The binder covers a surface made of helical segments and the loops beside them. It is a mixed surface: proline, leucine and alanine offer nonpolar patches, while an arginine and several acidic residues offer charge. It belongs to a DUF5615 domain-containing protein from Actinomycetota, and the sequence shown may be one domain of a longer protein. The binder is an antibody Fv, with a heavy chain (HC) and a light chain (LC). All structures and binding effects described here were computed from models, and none has been tested by experiment.

Target sequence: MRLLLDANLSPKRVGAALEAQGHDVLALAANPRLSALDDPEVLALAADQDRILVTRNCRDFAPLLREWAEAGRSHSGCILIWTLGHQQFDAIIDGVARVLESRPEPSAWGDVTLAL

Starting binder, HC then LC: VH: DVQLQESGPSLVKPSQTLSLTCSVTGDSVTNQIWSWIRKFPGNRLEYMGYVAPDGSTAYNPSLKSRISITRDTSKNQYYLDLNSVTTEDTATYYCANDRGEYWGQGTLVTVSA VL: DIVLTQSPATLSVTPGNSVSLSCRASQSVYIRLHWYQQKSHESPRLLIKYAQFLASGIPSRFSGSGSGTDFTLSINSVETEDFGMYFCQQTNDDHSTFGGGTKLEIK

Residues are numbered sequentially along each chain, not by an antibody scheme.

In the starting model, target Arg33 was the center of the interface. HC Asp98 formed a salt bridge with it, HC Tyr47 hydrogen-bonded to it, and HC Ile33 and Tyr50 lay against it. In the LC, the backbones of Asp93 and Asp94 also hydrogen-bonded to it. HC Arg99 formed salt bridges with target Asp38 and Glu41, as did LC Lys49. LC Ile31 and Phe53 covered the more nonpolar ground around target Pro40, Ala44 and Leu45. This design was the first reference, and each mutation below was made on the reference of its moment.

## Step 1: LC serine 96 to phenylalanine

Note: serine 96 to phenylalanine in LC is expected to weaken the complex with the target by a large margin. The reference therefore stayed as it was. Ser96 sits in CDR-L3, where its small polar side chain made only slight contact with target Arg33. With phenylalanine, the model gave no reliable placement of the binder, so no new contacts can be read. A likely reason is size: a large ring had to fit where a very small side chain had been.

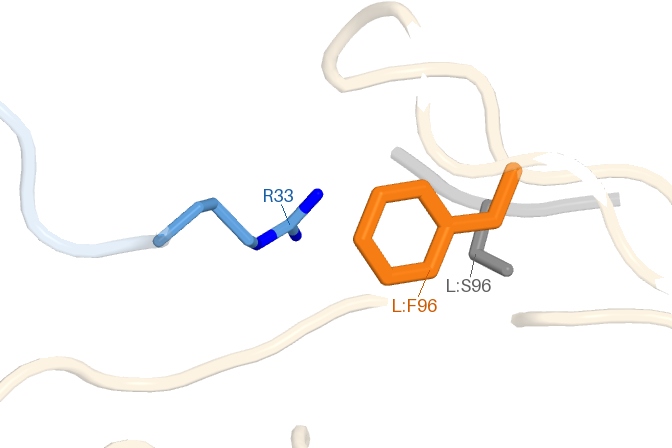
Close-up of LC serine 96 to phenylalanine near target Arg33, with the old side chain in gray, the new one in orange and the target's residues in blue. The close-ups each come from a single predicted structure, whose polar contacts are dashed; only those that persist from model to model count as bonds in the text.

## Step 2: LC phenylalanine 53 to asparagine

In comparison to the reference, the binder carrying phenylalanine 53 to asparagine in LC showed a large predicted loss of affinity for the target. The mutation was not kept. Phe53, in CDR-L2, rested against target Pro40, Glu41 and Ala44. The asparagine variant had no dependable modeled pose. Asparagine is smaller and polar, and it probably could not replace the broad nonpolar face of the ring beside proline and alanine.

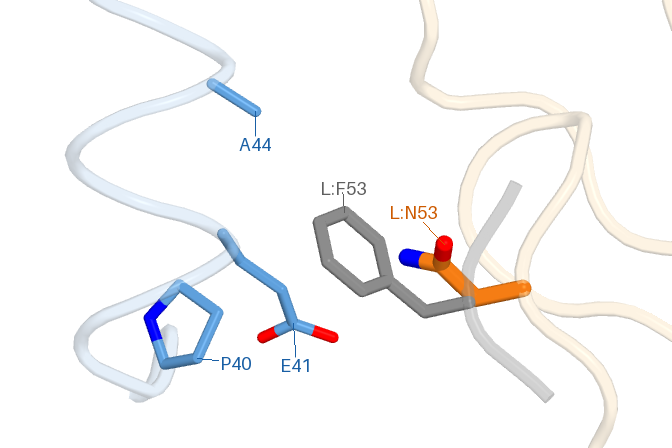
Close-up of LC phenylalanine 53 to asparagine, with target Pro40, Glu41 and Ala44.

## Step 3: LC serine 96 to glutamate

As a result of serine 96 to glutamate in LC, affinity toward the target was predicted to be lost, and heavily. The reference was unchanged. The position again lay beside target Arg33, and glutamate's negative charge might seem a natural partner for that arginine. Even so, the model found no trustworthy arrangement. Glutamate, like phenylalanine, is much larger than serine, so limited space remains a reasonable inference.

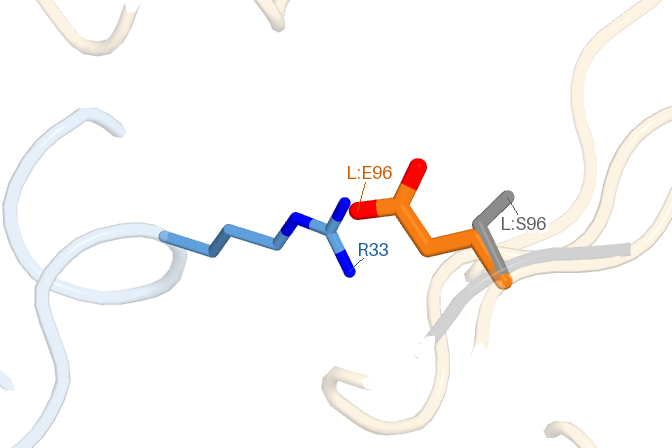
Close-up of LC serine 96 to glutamate near target Arg33, with the variant laid onto the earlier design's pose.

## Step 4: LC aspartate 93 to proline

Binding was evaluated computationally for aspartate 93 to proline in LC, which was predicted to help binding. The mutation was carried forward into a new reference. Asp93, in CDR-L3, had used its backbone to hydrogen-bond with target Arg33. Pro93 made only light contact with target Asn31 and Arg33, and the backbone bond from neighboring Asp94 was lost too. In exchange, the backbones of LC Asn92 and His95 now hydrogen-bonded to Arg33, and so did Ser96. Proline restricts the backbone, which may have favored a loop shape that allowed this exchange.

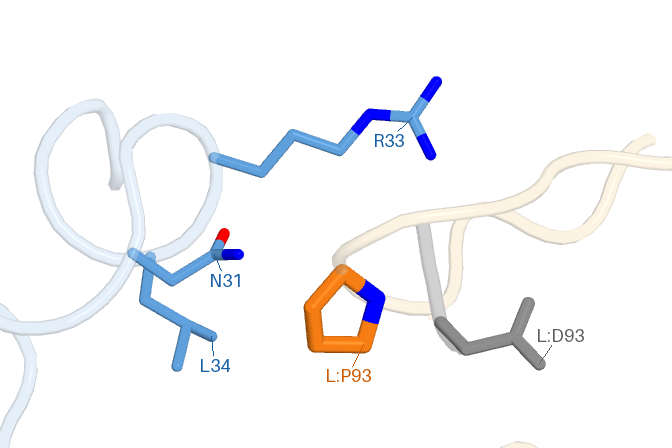
Close-up of LC aspartate 93 to proline, with target Asn31, Arg33 and Leu34.

## Step 5: LC isoleucine 31 to valine

Note: isoleucine 31 to valine in LC is expected to weaken the complex with the target. The reference, now carrying Pro93, was retained. Ile31, in CDR-L1, sat against target Ala44, Leu45 and Asp48. Valine kept its contact with Leu45 and Asp48 but lost Ala44. Valine is also nonpolar but slightly smaller, so the loss probably reflects a less complete filling of this patch.

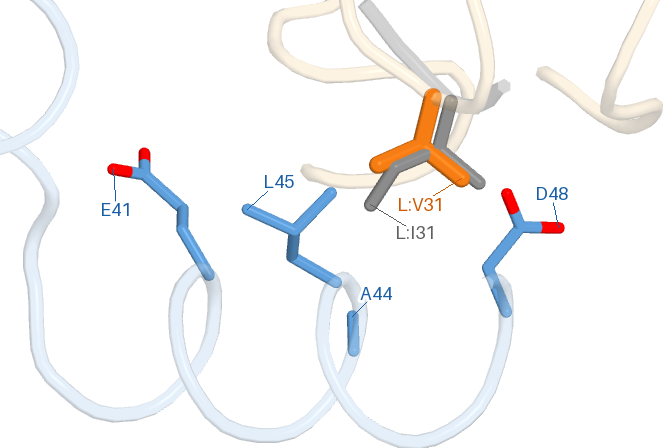
Close-up of LC isoleucine 31 to valine, with target Glu41, Ala44, Leu45 and Asp48.

## Step 6: LC phenylalanine 53 to isoleucine

In comparison to the reference, the binder carrying phenylalanine 53 to isoleucine in LC showed a large predicted loss of affinity for the target. It was set aside. The phenylalanine had covered target Pro40, Glu41 and Ala44, whereas isoleucine held no lasting contact with the target. The salt bridge from LC Lys49 to target Asp38 and the backbone hydrogen bond from LC His95 to target Arg33 also disappeared. Isoleucine is nonpolar, so greasiness alone was apparently not enough here; the size and flatness of the aromatic ring seem to matter.

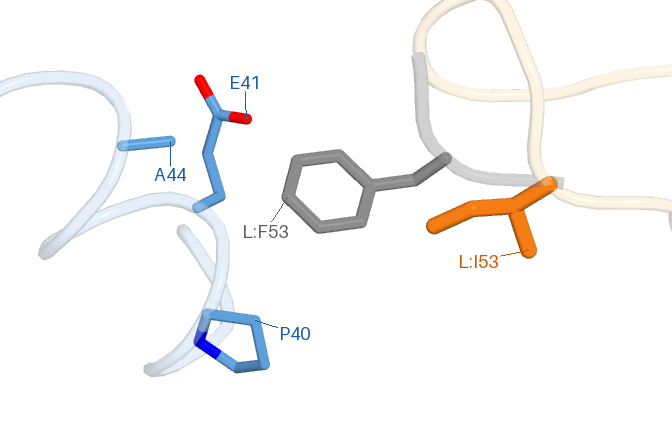
Close-up of LC phenylalanine 53 to isoleucine, with target Pro40, Glu41 and Ala44.

## Step 7: LC tyrosine 30 to arginine

As a result of tyrosine 30 to arginine in LC, affinity toward the target was predicted to be lost by a wide margin. The reference did not change. Tyr30, in CDR-L1, lay against target Gln49 at the edge of the interface. The arginine variant had no pose reliable enough to interpret. The mutation replaced a neutral aromatic ring with a flexible, positively charged chain, but the contacts do not show which of these differences was responsible.

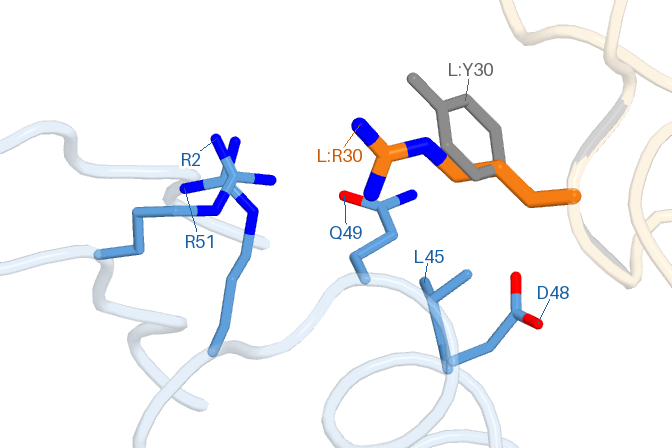
Close-up of LC tyrosine 30 to arginine, with target Arg2, Leu45, Asp48, Gln49 and Arg51, and the variant laid onto the earlier design's pose.

## Step 8: HC aspartate 98 to tyrosine

Binding was evaluated computationally for aspartate 98 to tyrosine in HC, which was predicted to hurt binding severely. The reference kept its aspartate. Asp98, in CDR-H3, formed a salt bridge with target Arg33. With tyrosine there, the modeled complex had no dependable geometry. Tyrosine carries no negative charge to pair with the arginine, and that is the likeliest cause, although its greater bulk could also have contributed.

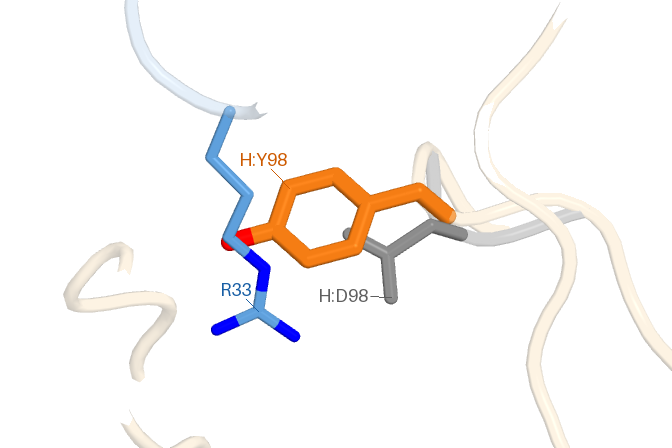
Close-up of HC aspartate 98 to tyrosine near target Arg33, with the variant laid onto the earlier design's pose.

## Step 9: HC serine 56 to aspartate

Note: serine 56 to aspartate in HC is expected to weaken the complex with the target. The mutation was not adopted. Ser56, in CDR-H2, had only a faint contact with target Pro32, and the aspartate had no stable contact at all. A charged side chain gains little from a nonpolar proline, which may explain the result, though so slight a starting contact makes the inference tentative.

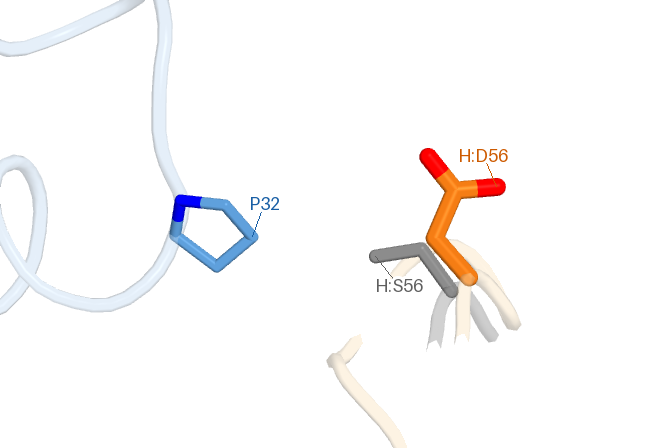
Close-up of HC serine 56 to aspartate, with target Pro32.

## Step 10: LC phenylalanine 53 to proline

In comparison to the reference, the binder carrying phenylalanine 53 to proline in LC showed a large predicted loss of affinity for the target. Phe53 stayed in the reference. Proline lost the contacts with target Pro40, Glu41 and Ala44. Nearby, LC Lys49 lost its salt bridges with target Asp38 and Glu41, and LC Ile31 came away from target Leu45. LC Tyr30 gained a contact with target Asp48, which evidently did not compensate. Proline is nonpolar but small and not aromatic, so it probably could not do the work of the ring.

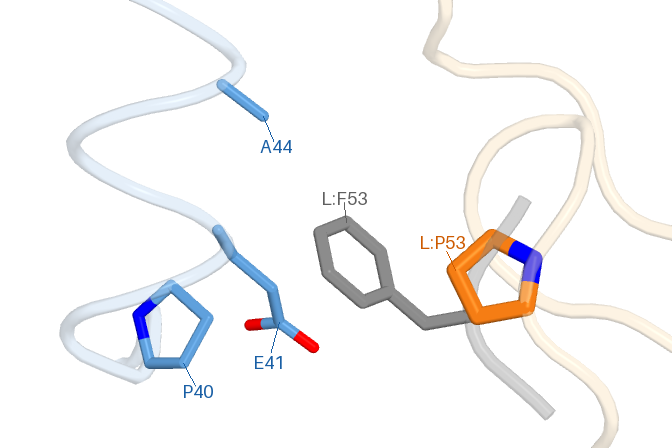
Close-up of LC phenylalanine 53 to proline, with target Pro40, Glu41 and Ala44.

## Step 11: LC serine 96 to tyrosine

As a result of serine 96 to tyrosine in LC, affinity toward the target was predicted to be lost, again heavily. The reference retained serine. Since the proline mutation at position 93, Ser96 had hydrogen-bonded to target Arg33. Tyrosine also has a hydroxyl group, yet its variant gave no reliable pose. The simplest inference is that a hydroxyl on a large ring could not stand in for one on a small side chain.

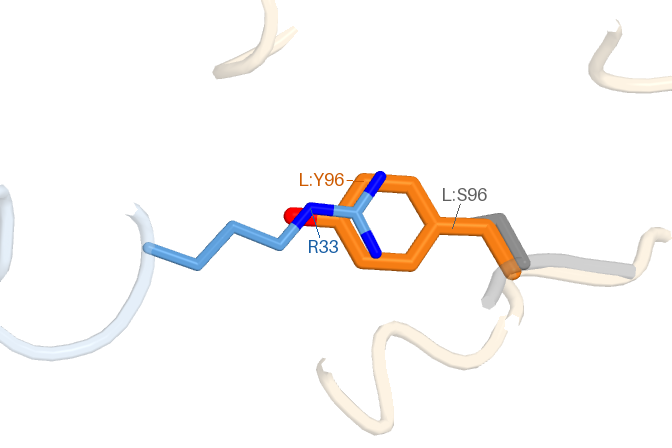
Close-up of LC serine 96 to tyrosine near target Arg33, with the variant laid onto the earlier design's pose.

## Step 12: LC threonine 91 to valine

Binding was evaluated computationally for threonine 91 to valine in LC, which was predicted to help binding. The mutation joined Pro93 in the new reference. Thr91, in CDR-L3, had rested against target Arg33, and Val91 touched the same residue more lightly. The two side chains are similar in size, but valine lacks the hydroxyl. The contacts do not explain the gain, since the visible contact became weaker.

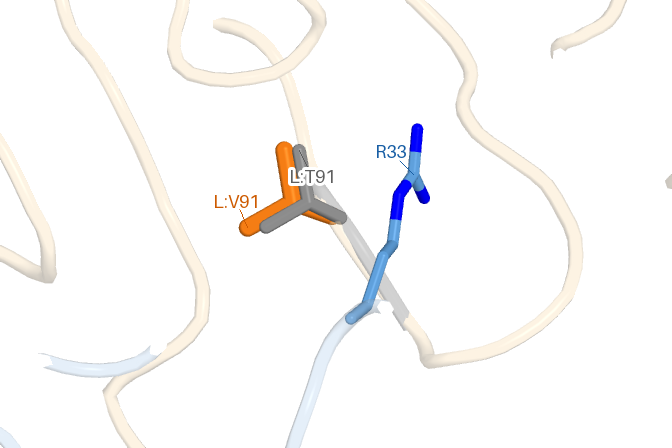
Close-up of LC threonine 91 to valine, with target Arg33.

## Step 13: HC arginine 99 to tryptophan

Note: arginine 99 to tryptophan in HC is expected to weaken the complex with the target greatly. The reference kept Arg99. This CDR-H3 side chain formed salt bridges with target Asp38 and Glu41 and a hydrogen bond to the backbone of target Ala36. The tryptophan variant had no trustworthy pose. Tryptophan has no positive charge to offer two acidic residues, which probably accounts for much of the loss.

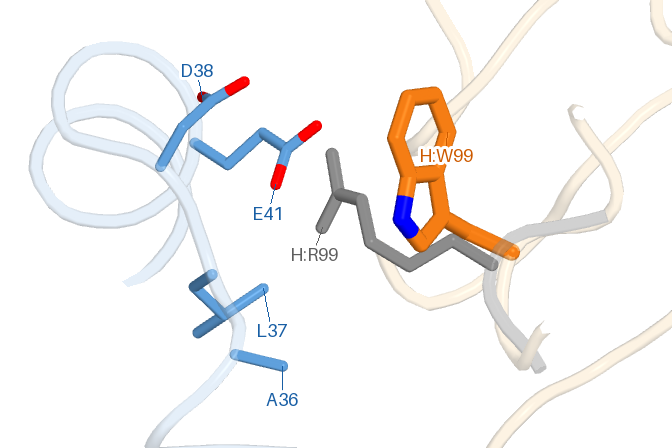
Close-up of HC arginine 99 to tryptophan, with target Ala36, Leu37, Asp38 and Glu41, and the variant laid onto the earlier design's pose.

## Step 14: LC arginine 32 to methionine

In comparison to the reference, the binder carrying arginine 32 to methionine in LC showed a predicted gain in affinity for the target. The mutation was carried forward with Pro93 and Val91. Arg32, in CDR-L1, had lightly touched target Leu34, Leu45 and Gln49. Met32 kept light contact with the two leucines only, and the salt bridge between LC Lys49 and target Asp38 was lost. An uncharged, nonpolar side chain is a more natural neighbor for leucines, which may explain the gain, although the contacts themselves did not increase.

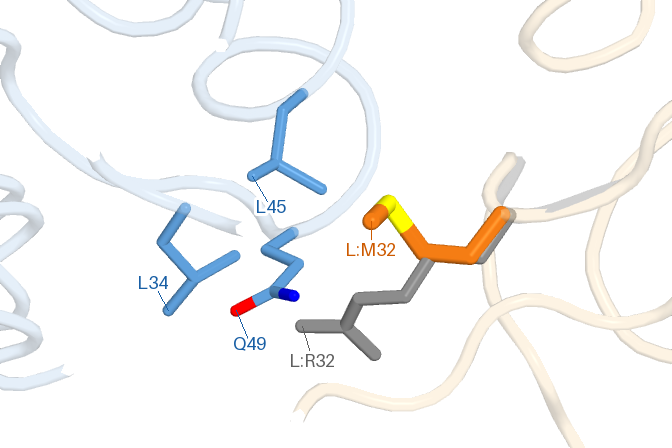
Close-up of LC arginine 32 to methionine, with target Leu34, Leu45 and Gln49.

## Step 15: LC isoleucine 31 to tyrosine

As a result of isoleucine 31 to tyrosine in LC, affinity toward the target was predicted to be lost by a large margin. The reference kept its isoleucine. Tyrosine still lay against target Ala44 and Leu45, and it added contact with Glu41, a hydrogen bond to that residue's backbone, and a backbone hydrogen bond to Asp48. On contacts alone it looked richer, so they do not explain the loss. Tyrosine's extra size may have carried a cost that a contact description does not reveal.

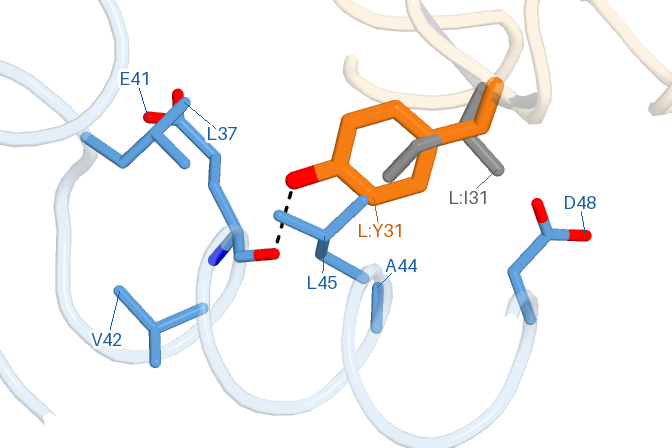
Close-up of LC isoleucine 31 to tyrosine, with target Leu37, Glu41, Val42, Ala44, Leu45 and Asp48.

## Step 16: HC aspartate 98 to asparagine

Binding was evaluated computationally for aspartate 98 to asparagine in HC, which was predicted to hurt binding severely. The reference was left unchanged. Asparagine is close to aspartate in size but carries no charge. It still hydrogen-bonded to target Arg33, but the salt bridge was gone, and so was the hydrogen bond from LC Ser96 to the same arginine. The loss of negative charge is the likely reason, and it fits the earlier tyrosine result as well.

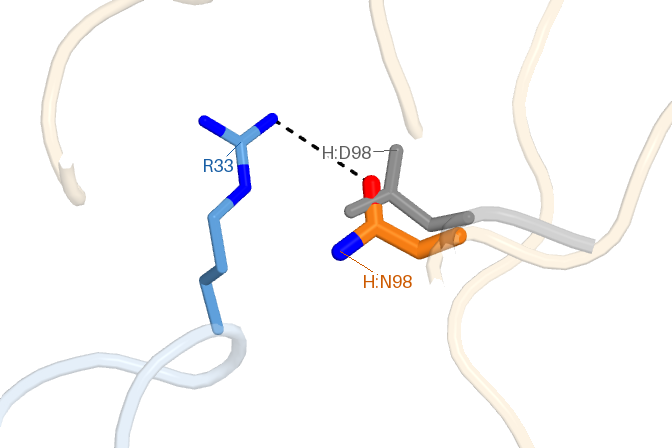
Close-up of HC aspartate 98 to asparagine, with target Arg33.

## The final design and what this target wants

The best design overall was the reference left after the last step. It carried three LC mutations, aspartate 93 to proline, threonine 91 to valine and arginine 32 to methionine, and was predicted to bind far better than the starting binder.

Final binder, HC then LC: VH: DVQLQESGPSLVKPSQTLSLTCSVTGDSVTNQIWSWIRKFPGNRLEYMGYVAPDGSTAYNPSLKSRISITRDTSKNQYYLDLNSVTTEDTATYYCANDRGEYWGQGTLVTVSA VL: DIVLTQSPATLSVTPGNSVSLSCRASQSVYIMLHWYQQKSHESPRLLIKYAQFLASGIPSRFSGSGSGTDFTLSINSVETEDFGMYFCQQVNPDHSTFGGGTKLEIK

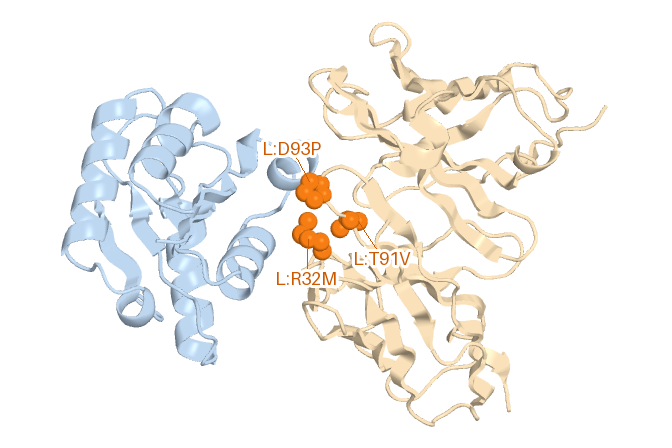
The whole final complex, with the target in pale blue, the binder in pale orange and the side chains that differ from the start as orange spheres.

The predictions favor a binder built around target Arg33. HC position 98 needs a negative charge: neither tyrosine nor asparagine could replace aspartate, even though asparagine kept a hydrogen bond. HC position 99 appears to need a positive charge facing target Asp38 and Glu41, though only tryptophan was tried against it.

On the LC, position 53 calls for an aromatic ring over target Pro40, Glu41 and Ala44; asparagine, isoleucine and proline all fell far short of phenylalanine. Position 31 favors isoleucine, as valine was worse and tyrosine much worse. Position 96 favors a small serine, and the larger phenylalanine, glutamate and tyrosine are best avoided. Position 30 favored tyrosine over arginine, its only tested replacement.

Proline at LC position 93, valine at 91 and methionine at 32 were each predicted to help when added in turn, but the reasons are less certain, especially for valine. At HC position 56, aspartate is better avoided beside target Pro32. The broader lesson is that the predictions favor matching charge at the arginine and acidic sites and fitting shape on the nonpolar patch, and that a longer set of contacts does not by itself promise a better binder.